The starting design is a nanobody modelled against an Arm DNA-binding domain-containing protein from Bacteroidota. Structures and outcomes alike are computed rather than measured, so every effect on binding is a prediction.

Target: MLEKSFGLLYYLKQTKNQKNENRYIYLRITVDGERREISTKRQWISDQWNAQLGRTTGISEEAKELHSYLDLVSVKVYRAKTKLLEDNKPVTAENIKDVLIGKDEKKFHHGSISTS

Starting design: DVQLVESGGGSVQAGGSLRLSCAASGRTSGIEIMAWFRQAPGKEREFVVAIDLSDGFTSYADSVKGRFTISVDNAKDTVYLQMNSLKPEDTAVYYCAALAKDEETGSFEAYWGLGTQVTVSS

Predicted structure:
């Protein structure tokens, strides 16, 4: 069984403006070079972001709350990876993303009678 | 909103045991993950353990495997952390955390308790 690389990075999504503004924070999941991204639906001002660490540069209560939120999202991502391993399913960025966002394989089979 | 209240912290000698509790109240039906984090003075907050409430699956940090056990009562409003064979390195403020999905926004929301102090003396 080959070991696969796995990485998480939180980053600010580029916008057309590129100016110092609030930008959405995205999570990048990387497995053996394959990447998938998910919006955290949180924003942070771009000139207060450390891109290498994927964290804010601030120590305010808002920064601490954001960091705590990102930590919990990471727990959920690691849970998704572990679940794939235990179910003998391929650990890929796409599969982790699918587990994380709750995508059902039968969503469109049940779309008319489900919540959509 | 979800409110989390920790209890059970205290002081023990190395080798001792403590049991932490985290009671959740409010809109608890959306909670998917309950977790414990800890923070020692001068250090970053670190993951300790999480439980997936949908199937009871648990994930432990390597530093606590075999010594700590997370559990949930039948109502799933309270999680417990049984801490055995405690070491001075386990000294920290322990925070309960919950990750819930907000059905209106579709995003995850995190909730934190205020923490409970655990002190392990040699």
């Amino acid at each position: 069984m080959l070991e696969k690389s796995f990485g998480l990075l939180y980053y600010l999504k580029q916008t057309k403006n590129q100016k110092n503004e609030n930008r959405y924070i995205y999570l990048r999941i990387t497995v053996d070079g394959e990447r998938r991204e998910i919006s955290t639906k949180r924003q942070w001002i771009s000139d207060q972001w450390n891109a290498q660490l994927g964290r804010t540069t601030g120590i305010s209560e808002e920064a601490k709350e954001l960091h705590s939120y990102l930590d919990l999202v990471s727990v959920k991502v690691y849970r998704a990876k572990t679940k794939l391993l235990e179910d003998n399913k391929p650990v890929t960025a796409e599969n982790i993303k699918d587990v994380l966002i709750g995508k059902d394989e039968k969503k469109f089979h049940h779309g008319s009678i489900s919540t959509s | 909103d979800v409110q989390l209240v920790e209890s059970g912290g205290g002081s023990v000698q190395a080798g001792g045991s403590l049991r932490l509790s985290c009671a959740a109240s409010g809109r608890t039906s959306g909670i998917e993950i309950m977790a414990w984090f800890r923070q020692a003075p001068g250090k970053e907050r670190e993951f300790v353990v999480a439980i997936d409430l949908s199937d009871g699956f648990t994930s432990y940090a390597d530093s606590v495997k075999g010594r700590f056990t997370i559990s949930v009562d039948n109502a799933k409003d309270t999680v417990y952390l049984q801490m055995n064979s405690l070491k001075p390195e386990d000294t920290a403020v322990y925070y309960c955390a919950a990750l819930a999905k907000d059905e209106e926004t579709g995003s995850f929301e995190a909730y934190w308790g205020l923490g409970t102090q655990v002190t392990v003396s040699s």

Numbering is sequential along each chain, not by an antibody scheme. The nanobody lies along a target helix, with framework residues Phe37, Phe47 and Trp112 covering the stretch from Ser68 to Val75. Its CDR1 meets the target's Lys76, CDR2 meets Arg79, and CDR3 reaches from the helix to Lys41. All mutations are in the binder, and each variant is built on and compared with the best design so far.

Ala35 in CDR1 grazes the target's Leu72, while Leu99 in CDR3 rests against Leu72 and Lys76. How do A35W and L99V together affect binding?

Result: Very unfavourably; predicted binding falls sharply, and the pair is dropped. No reliable pose emerges. Tryptophan may be too large for an alanine's space, but the two effects cannot be separated.

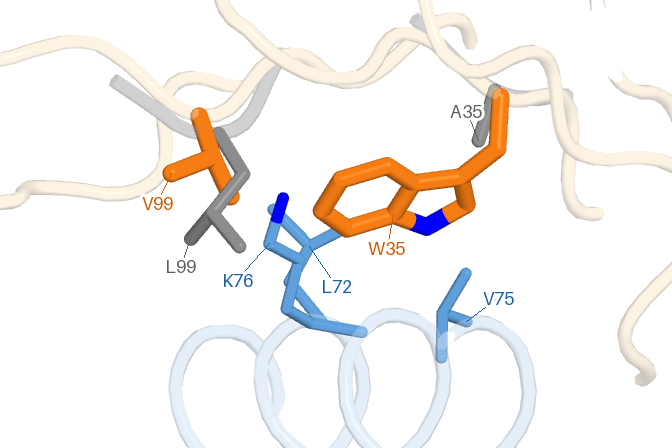
A35W and L99V laid onto the earlier pose near Leu72, Val75 and Lys76, with old side chains gray, new ones orange and target residues blue. The close-ups each come from a single predicted structure, whose polar contacts are dashed; the discussion ignores those that don't recur across predictions.

Phe57 in CDR2 lies against the target's Arg79, Thr82 and Glu86. Is F57R bad news for binding?

Result: Yes, predicted binding suffers badly, and Phe57 stays. The model finds no convincing placement. Arginine probably gives up useful ring packing while bringing positive charge next to Arg79.

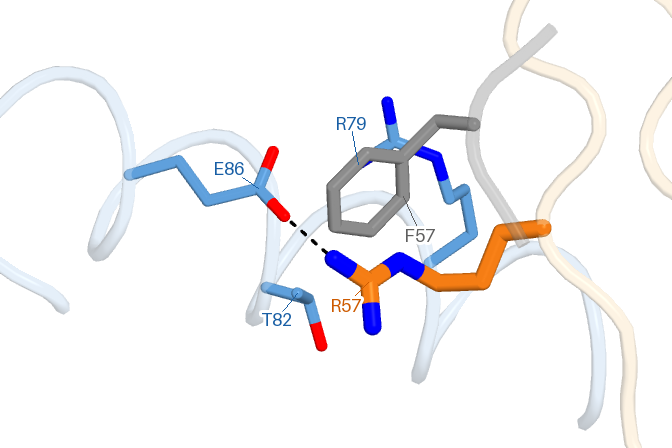
F57R beside the target's Arg79, Thr82 and Glu86.

Asp52 in CDR2 touches the target's Arg79 and forms a salt bridge with it. If the binder carried D52E, would binding get stronger?

Result: Yes, it is predicted to strengthen, and D52E is carried forward. The pose shifts, with Glu52 lying against Lys76 and Arg79 and pairing its charge with Lys76. The binder's Lys101 also gains contact with the target's Ile101, while Thr105 loses its hydrogen bond to Lys41. The longer acid probably reaches this basic patch more comfortably.

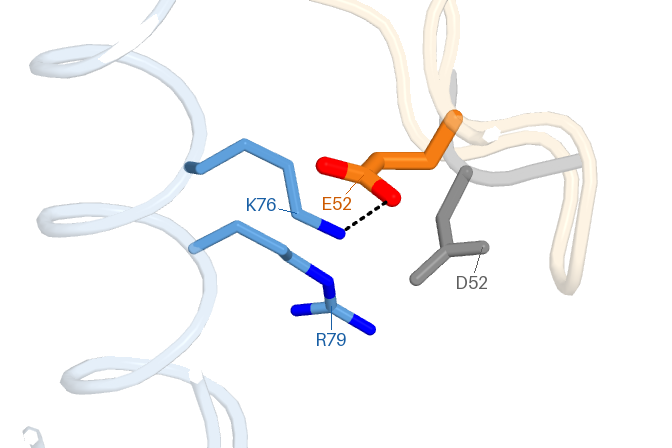
D52E with the target's Lys76 and Arg79.

Asp55, also in CDR2, makes a salt bridge to the target's Arg79. What effect does D55Y have?

Result: A very unfavourable one in the prediction, so Asp55 stays. The variant has no dependable pose. Tyrosine cannot replace the negative charge, which probably helps hold CDR2 against Arg79.

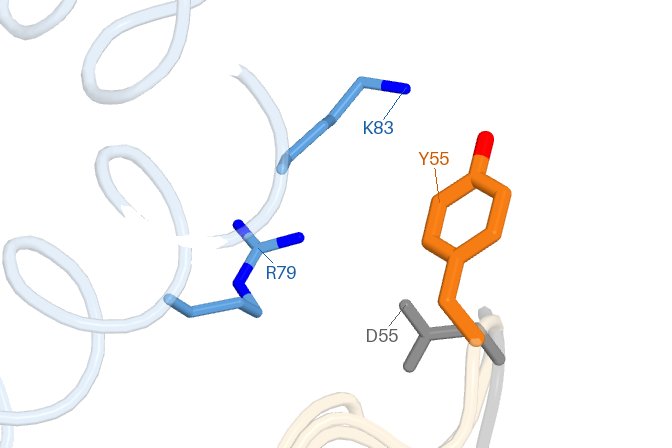
D55Y near the target's Arg79 and Lys83.

Ser59 in CDR2 only brushes the target's Val75. Does S59T hurt binding?

Result: No, predicted binding is about the same, and the mutation is not kept. Threonine makes the same glancing contact, so its extra methyl group seems to add little. Elsewhere, the binder's Lys101 slips off Ile101.

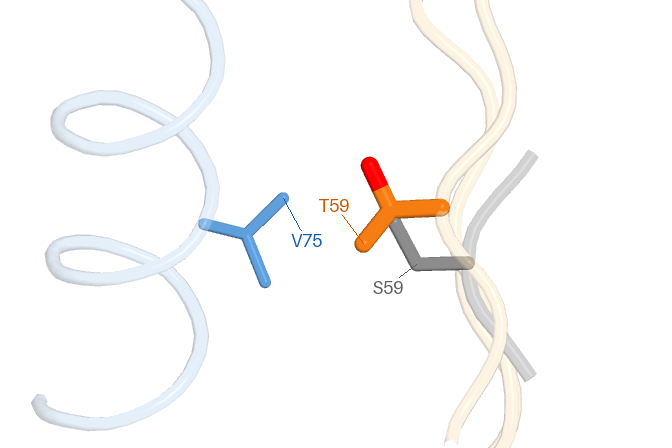
S59T next to the target's Val75.

Gly30 in CDR1 has no lasting contact with the target. Would G30A strengthen binding?

Result: No, binding is expected to stay about level, and Gly30 remains. Alanine makes no steady contact either. Packing is gained at the target's Val75 and Thr82 and lost at Lys76 and Ile101, changes that may roughly cancel.

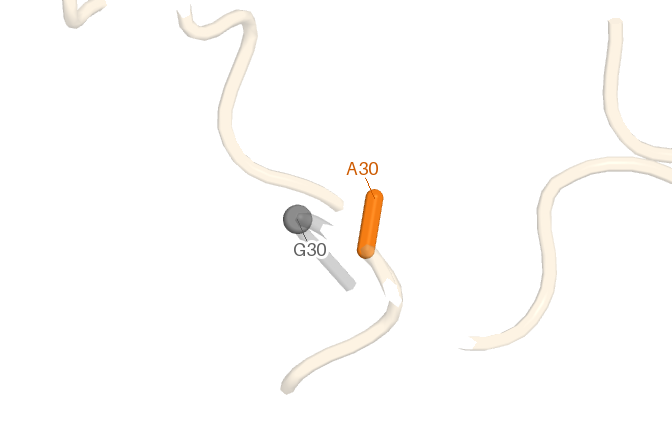
G30A, with no target residue close enough to be drawn.

Ala50 in CDR2 sits just within reach of the target's Val75. Characterise the effect of A50V.

Result: Unfavourable; modelled binding weakens, and Ala50 stays. Valine does press against Val75, but the pose shifts. The binder's Lys101 leaves Ile101, and Phe108 loses its backbone hydrogen bond to Tyr69. Extra bulk here may nudge the binder off contacts that matter more.

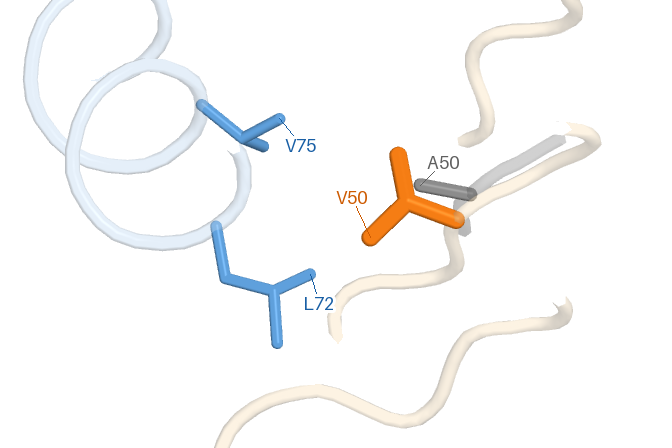
A50V by the target's Leu72 and Val75.

Phe108 in CDR3 lies against the target's Lys76 and Leu100, and its backbone hydrogen-bonds to Tyr69. Is F108L bad news?

Result: Yes, predicted binding suffers, and the mutation is dropped. No trustworthy pose is found. Leucine is still hydrophobic, so the difficulty may be its shape in this setting.

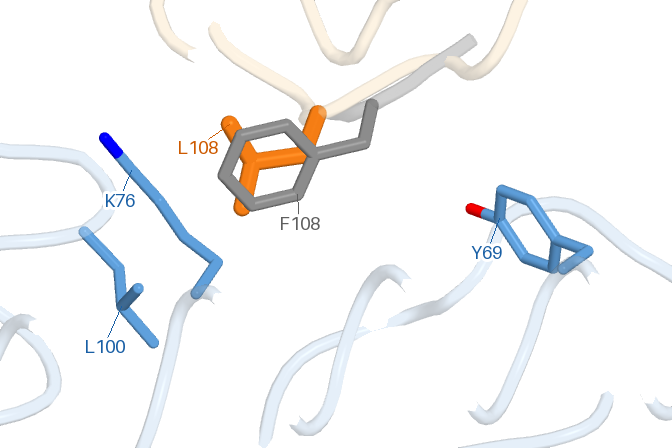
F108L among the target's Tyr69, Lys76 and Leu100.

Ala97 in CDR3 now just skims the target's Leu72, while Phe108 holds Tyr69, Lys76 and Leu100. With both A97W and F108D, would binding get stronger?

Result: No, it is predicted to weaken instead, and neither is kept. The binder adopts a different pose, with Trp97 against Leu72 and Val75 and Asp108 making no steady contact. An acid may suit the largely hydrophobic site poorly, or tryptophan may force the move.

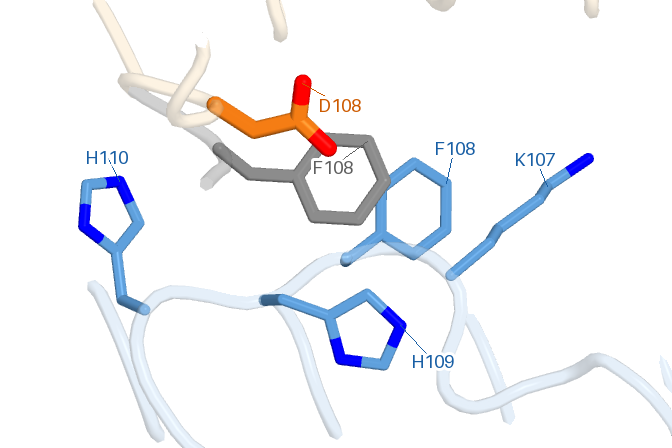
F108D, with the old binder laid onto the new pose, near the target's Lys107, Phe108, His109 and His110.

The binder's Lys101 in CDR3 touches the target's Ile101 and hydrogen-bonds to the backbone of Leu100. How does K101W affect binding?

Result: Very favourably; predicted binding improves greatly, and K101W joins D52E. Trp101 settles against the target's Ile38 and Ile101, and its broad ring probably covers this hydrophobic patch much better than lysine can. Elsewhere, the binder's Leu99 trades Tyr69 for Val73, and Asp55 gains a salt bridge to Lys83.

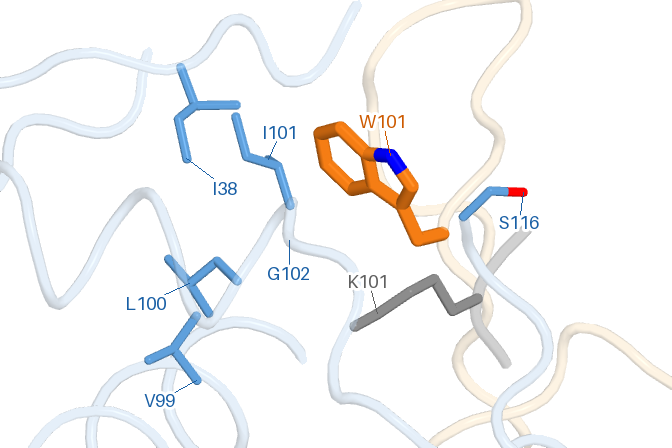
K101W with the target's Ile38, Leu100 and Ile101.

Leu99 in CDR3 now contacts the target's Leu72, Val73 and Lys76. Does L99P harm binding?

Result: No, predicted binding rises, and L99P is carried forward. Proline keeps Leu72 and Lys76 but lets go of Val73. The binder's Glu52 switches its salt bridge from Lys76 to Arg79 and Lys83, while Asp55 loses Lys83. Since position 99 gains no contact, the benefit may come from proline stiffening CDR3 in a suitable shape.

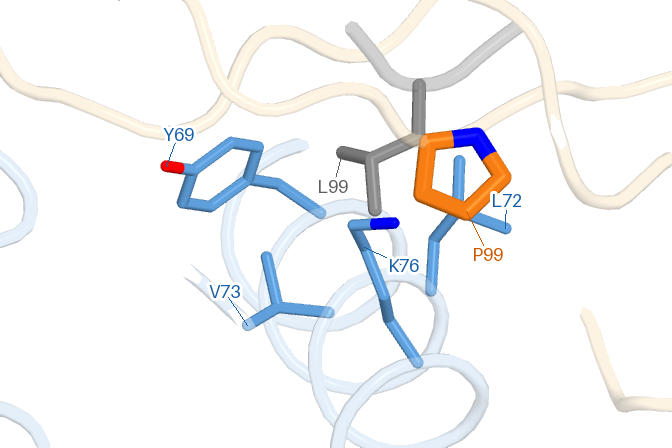
L99P near the target's Tyr69, Leu72, Val73 and Lys76.

The binder's Trp101 covers the target's Ile38 and Ile101. If it carried W101Q, would binding get stronger?

Result: No, it is predicted to become far weaker, so Trp101 stays. No credible pose remains. Glutamine is smaller and polar, which supports the inference that this patch rewards a large nonpolar surface.

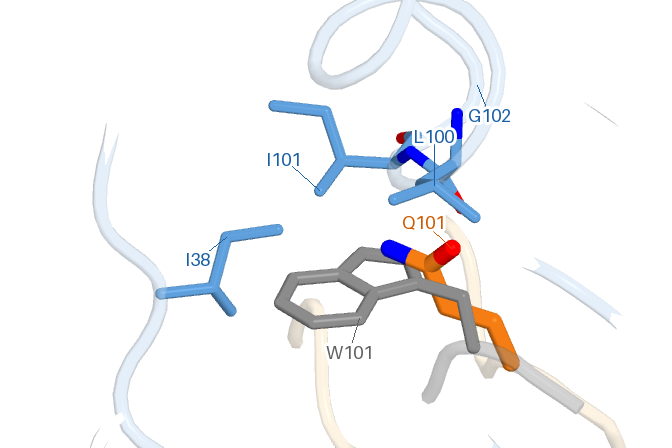
W101Q laid onto the earlier pose near the target's Ile38, Leu100 and Ile101.

In CDR2, Glu52 pairs with the target's Arg79 and Lys83, and Phe57 rests on Arg79, Thr82 and Glu86. Characterise the combined effect of E52F and F57L.

Result: Very unfavourable; computed binding drops steeply, and both are discarded. In a shifted pose, Phe52 meets Val75 and Arg79, and Leu57 meets Arg79, Thr82 and Lys83. The salt bridges of position 52 vanish, as does the one from the binder's Glu32 to Lys76. Lost charge pairing is a plausible cause, though losing the ring at 57 may contribute.

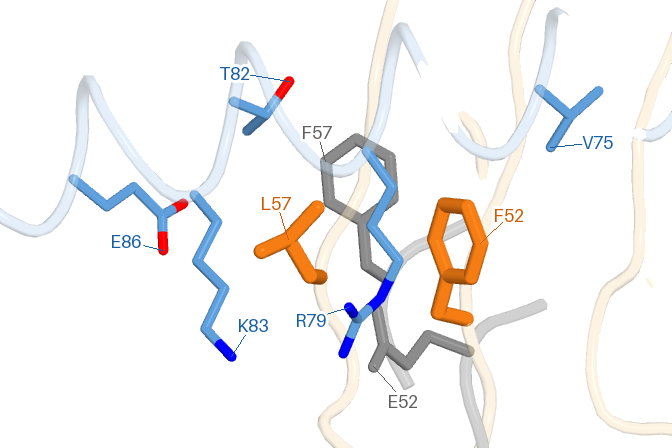
E52F and F57L by the target's Val75, Arg79, Thr82, Lys83 and Glu86.

Ser107 in CDR3 leans on the target's Lys41. Is S107G bad news?

Result: Yes, predicted binding suffers heavily, and Ser107 stays. The model cannot place the variant with confidence. One small contact hardly explains so large a loss; glycine may also make the loop too flexible.

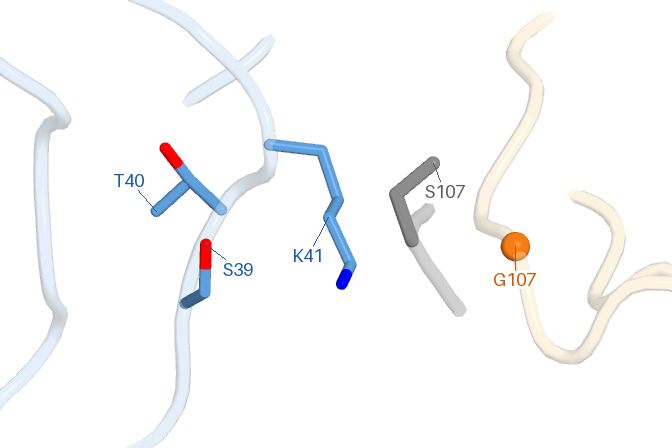
S107G beside the target's Ser39, Thr40 and Lys41.

Phe57 in CDR2 touches the target's Arg79, Thr82 and Glu86. Phe108 in CDR3 now contacts Ile38, Tyr69, Val73, Lys76 and Leu100, with a backbone hydrogen bond to Tyr69. Would F57W with F108I strengthen binding?

Result: Yes, it is predicted to get stronger, and both are carried forward. Trp57 lies against Tyr78 and Arg79, where a broad ring may pack well. Ile108 keeps the hydrogen bond and touches Val73 and Lys76. A ring is apparently not essential at 108, although leucine fared poorly there in an earlier background. Neither mutation is tested alone, so neither can take the credit.

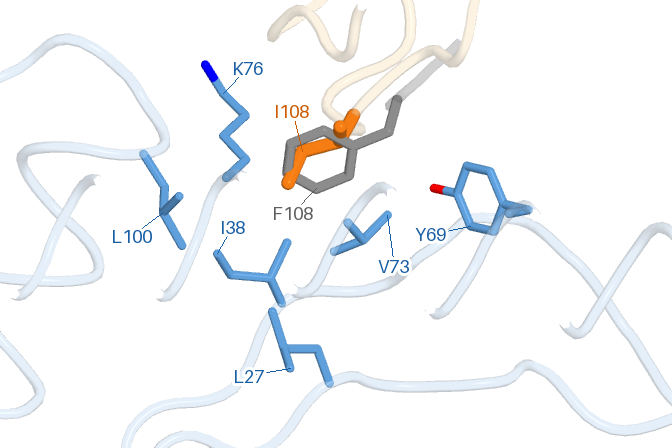
F108I among the target's Ile38, Tyr69, Val73, Lys76 and Leu100.

Pro99 in CDR3 sits against the target's Leu72 and Lys76. What effect does P99I have?

Result: A very unfavourable one in the prediction, so Pro99 stays. Isoleucine touches Leu72 and Val75 instead, and the binder's framework Glu44 loses its hold on Lys64 and His67. Isoleucine is amply hydrophobic, so proline's compact shape or backbone restraint is probably what matters.

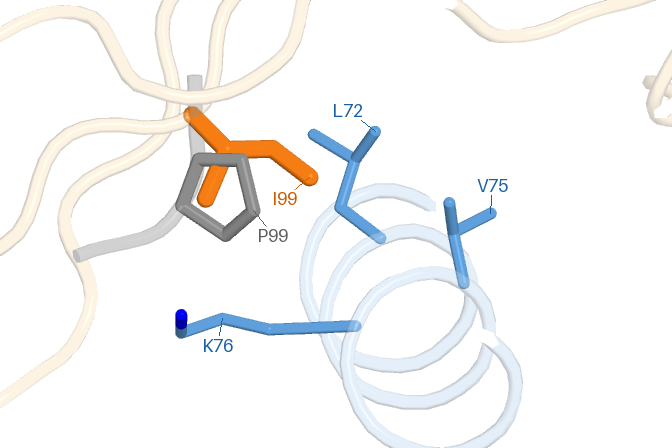
P99I near the target's Leu72, Val75 and Lys76.

The best design overall carries D52E, F57W, L99P, K101W and F108I. It is predicted to bind far better than the start, with a confidently modelled interface.

Final design: DVQLVESGGGSVQAGGSLRLSCAASGRTSGIEIMAWFRQAPGKEREFVVAIELSDGWTSYADSVKGRFTISVDNAKDTVYLQMNSLKPEDTAVYYCAAPAWDEETGSIEAYWGLGTQVTVSS

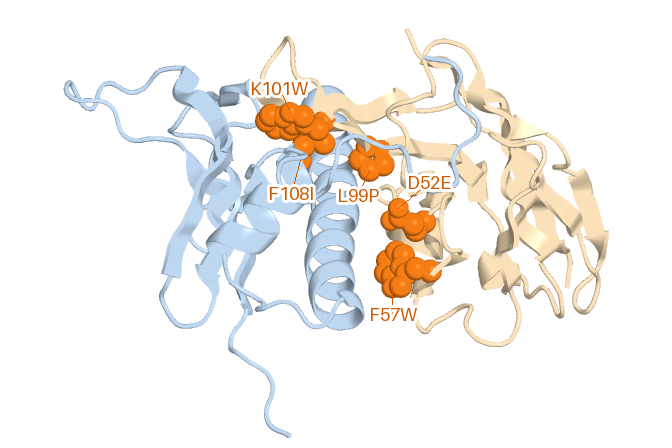
The whole final complex, with the target pale blue, the binder pale orange and the side chains that differ from the start as orange spheres.

The predictions favour a binder that covers the target's helix around Leu72 and Val75 with hydrophobic side chains, here framework Phe37, Phe47 and Trp112, while Glu44 holds His67. Near the target's Arg79 they favour acids at binder positions 52 and 55, glutamate over aspartate at 52, and an aromatic ring at 57.

In CDR3, they favour tryptophan at 101 against the target's Ile38 and Ile101, proline at 99 over Leu72 and Lys76, and serine at 107 beside Lys41. Position 108 appears to need a well-fitting hydrophobic residue whose backbone can bond to Tyr69: phenylalanine, or isoleucine when accompanied by Trp57.

The predictions argue against removing the CDR2 acids, placing a positive charge at 57, or using a polar side chain at 101. They also discourage glycine at 107, isoleucine at 99 and extra bulk at 50. Enlarging Ala35 or Ala97 looks risky too, though each is tried only alongside another mutation.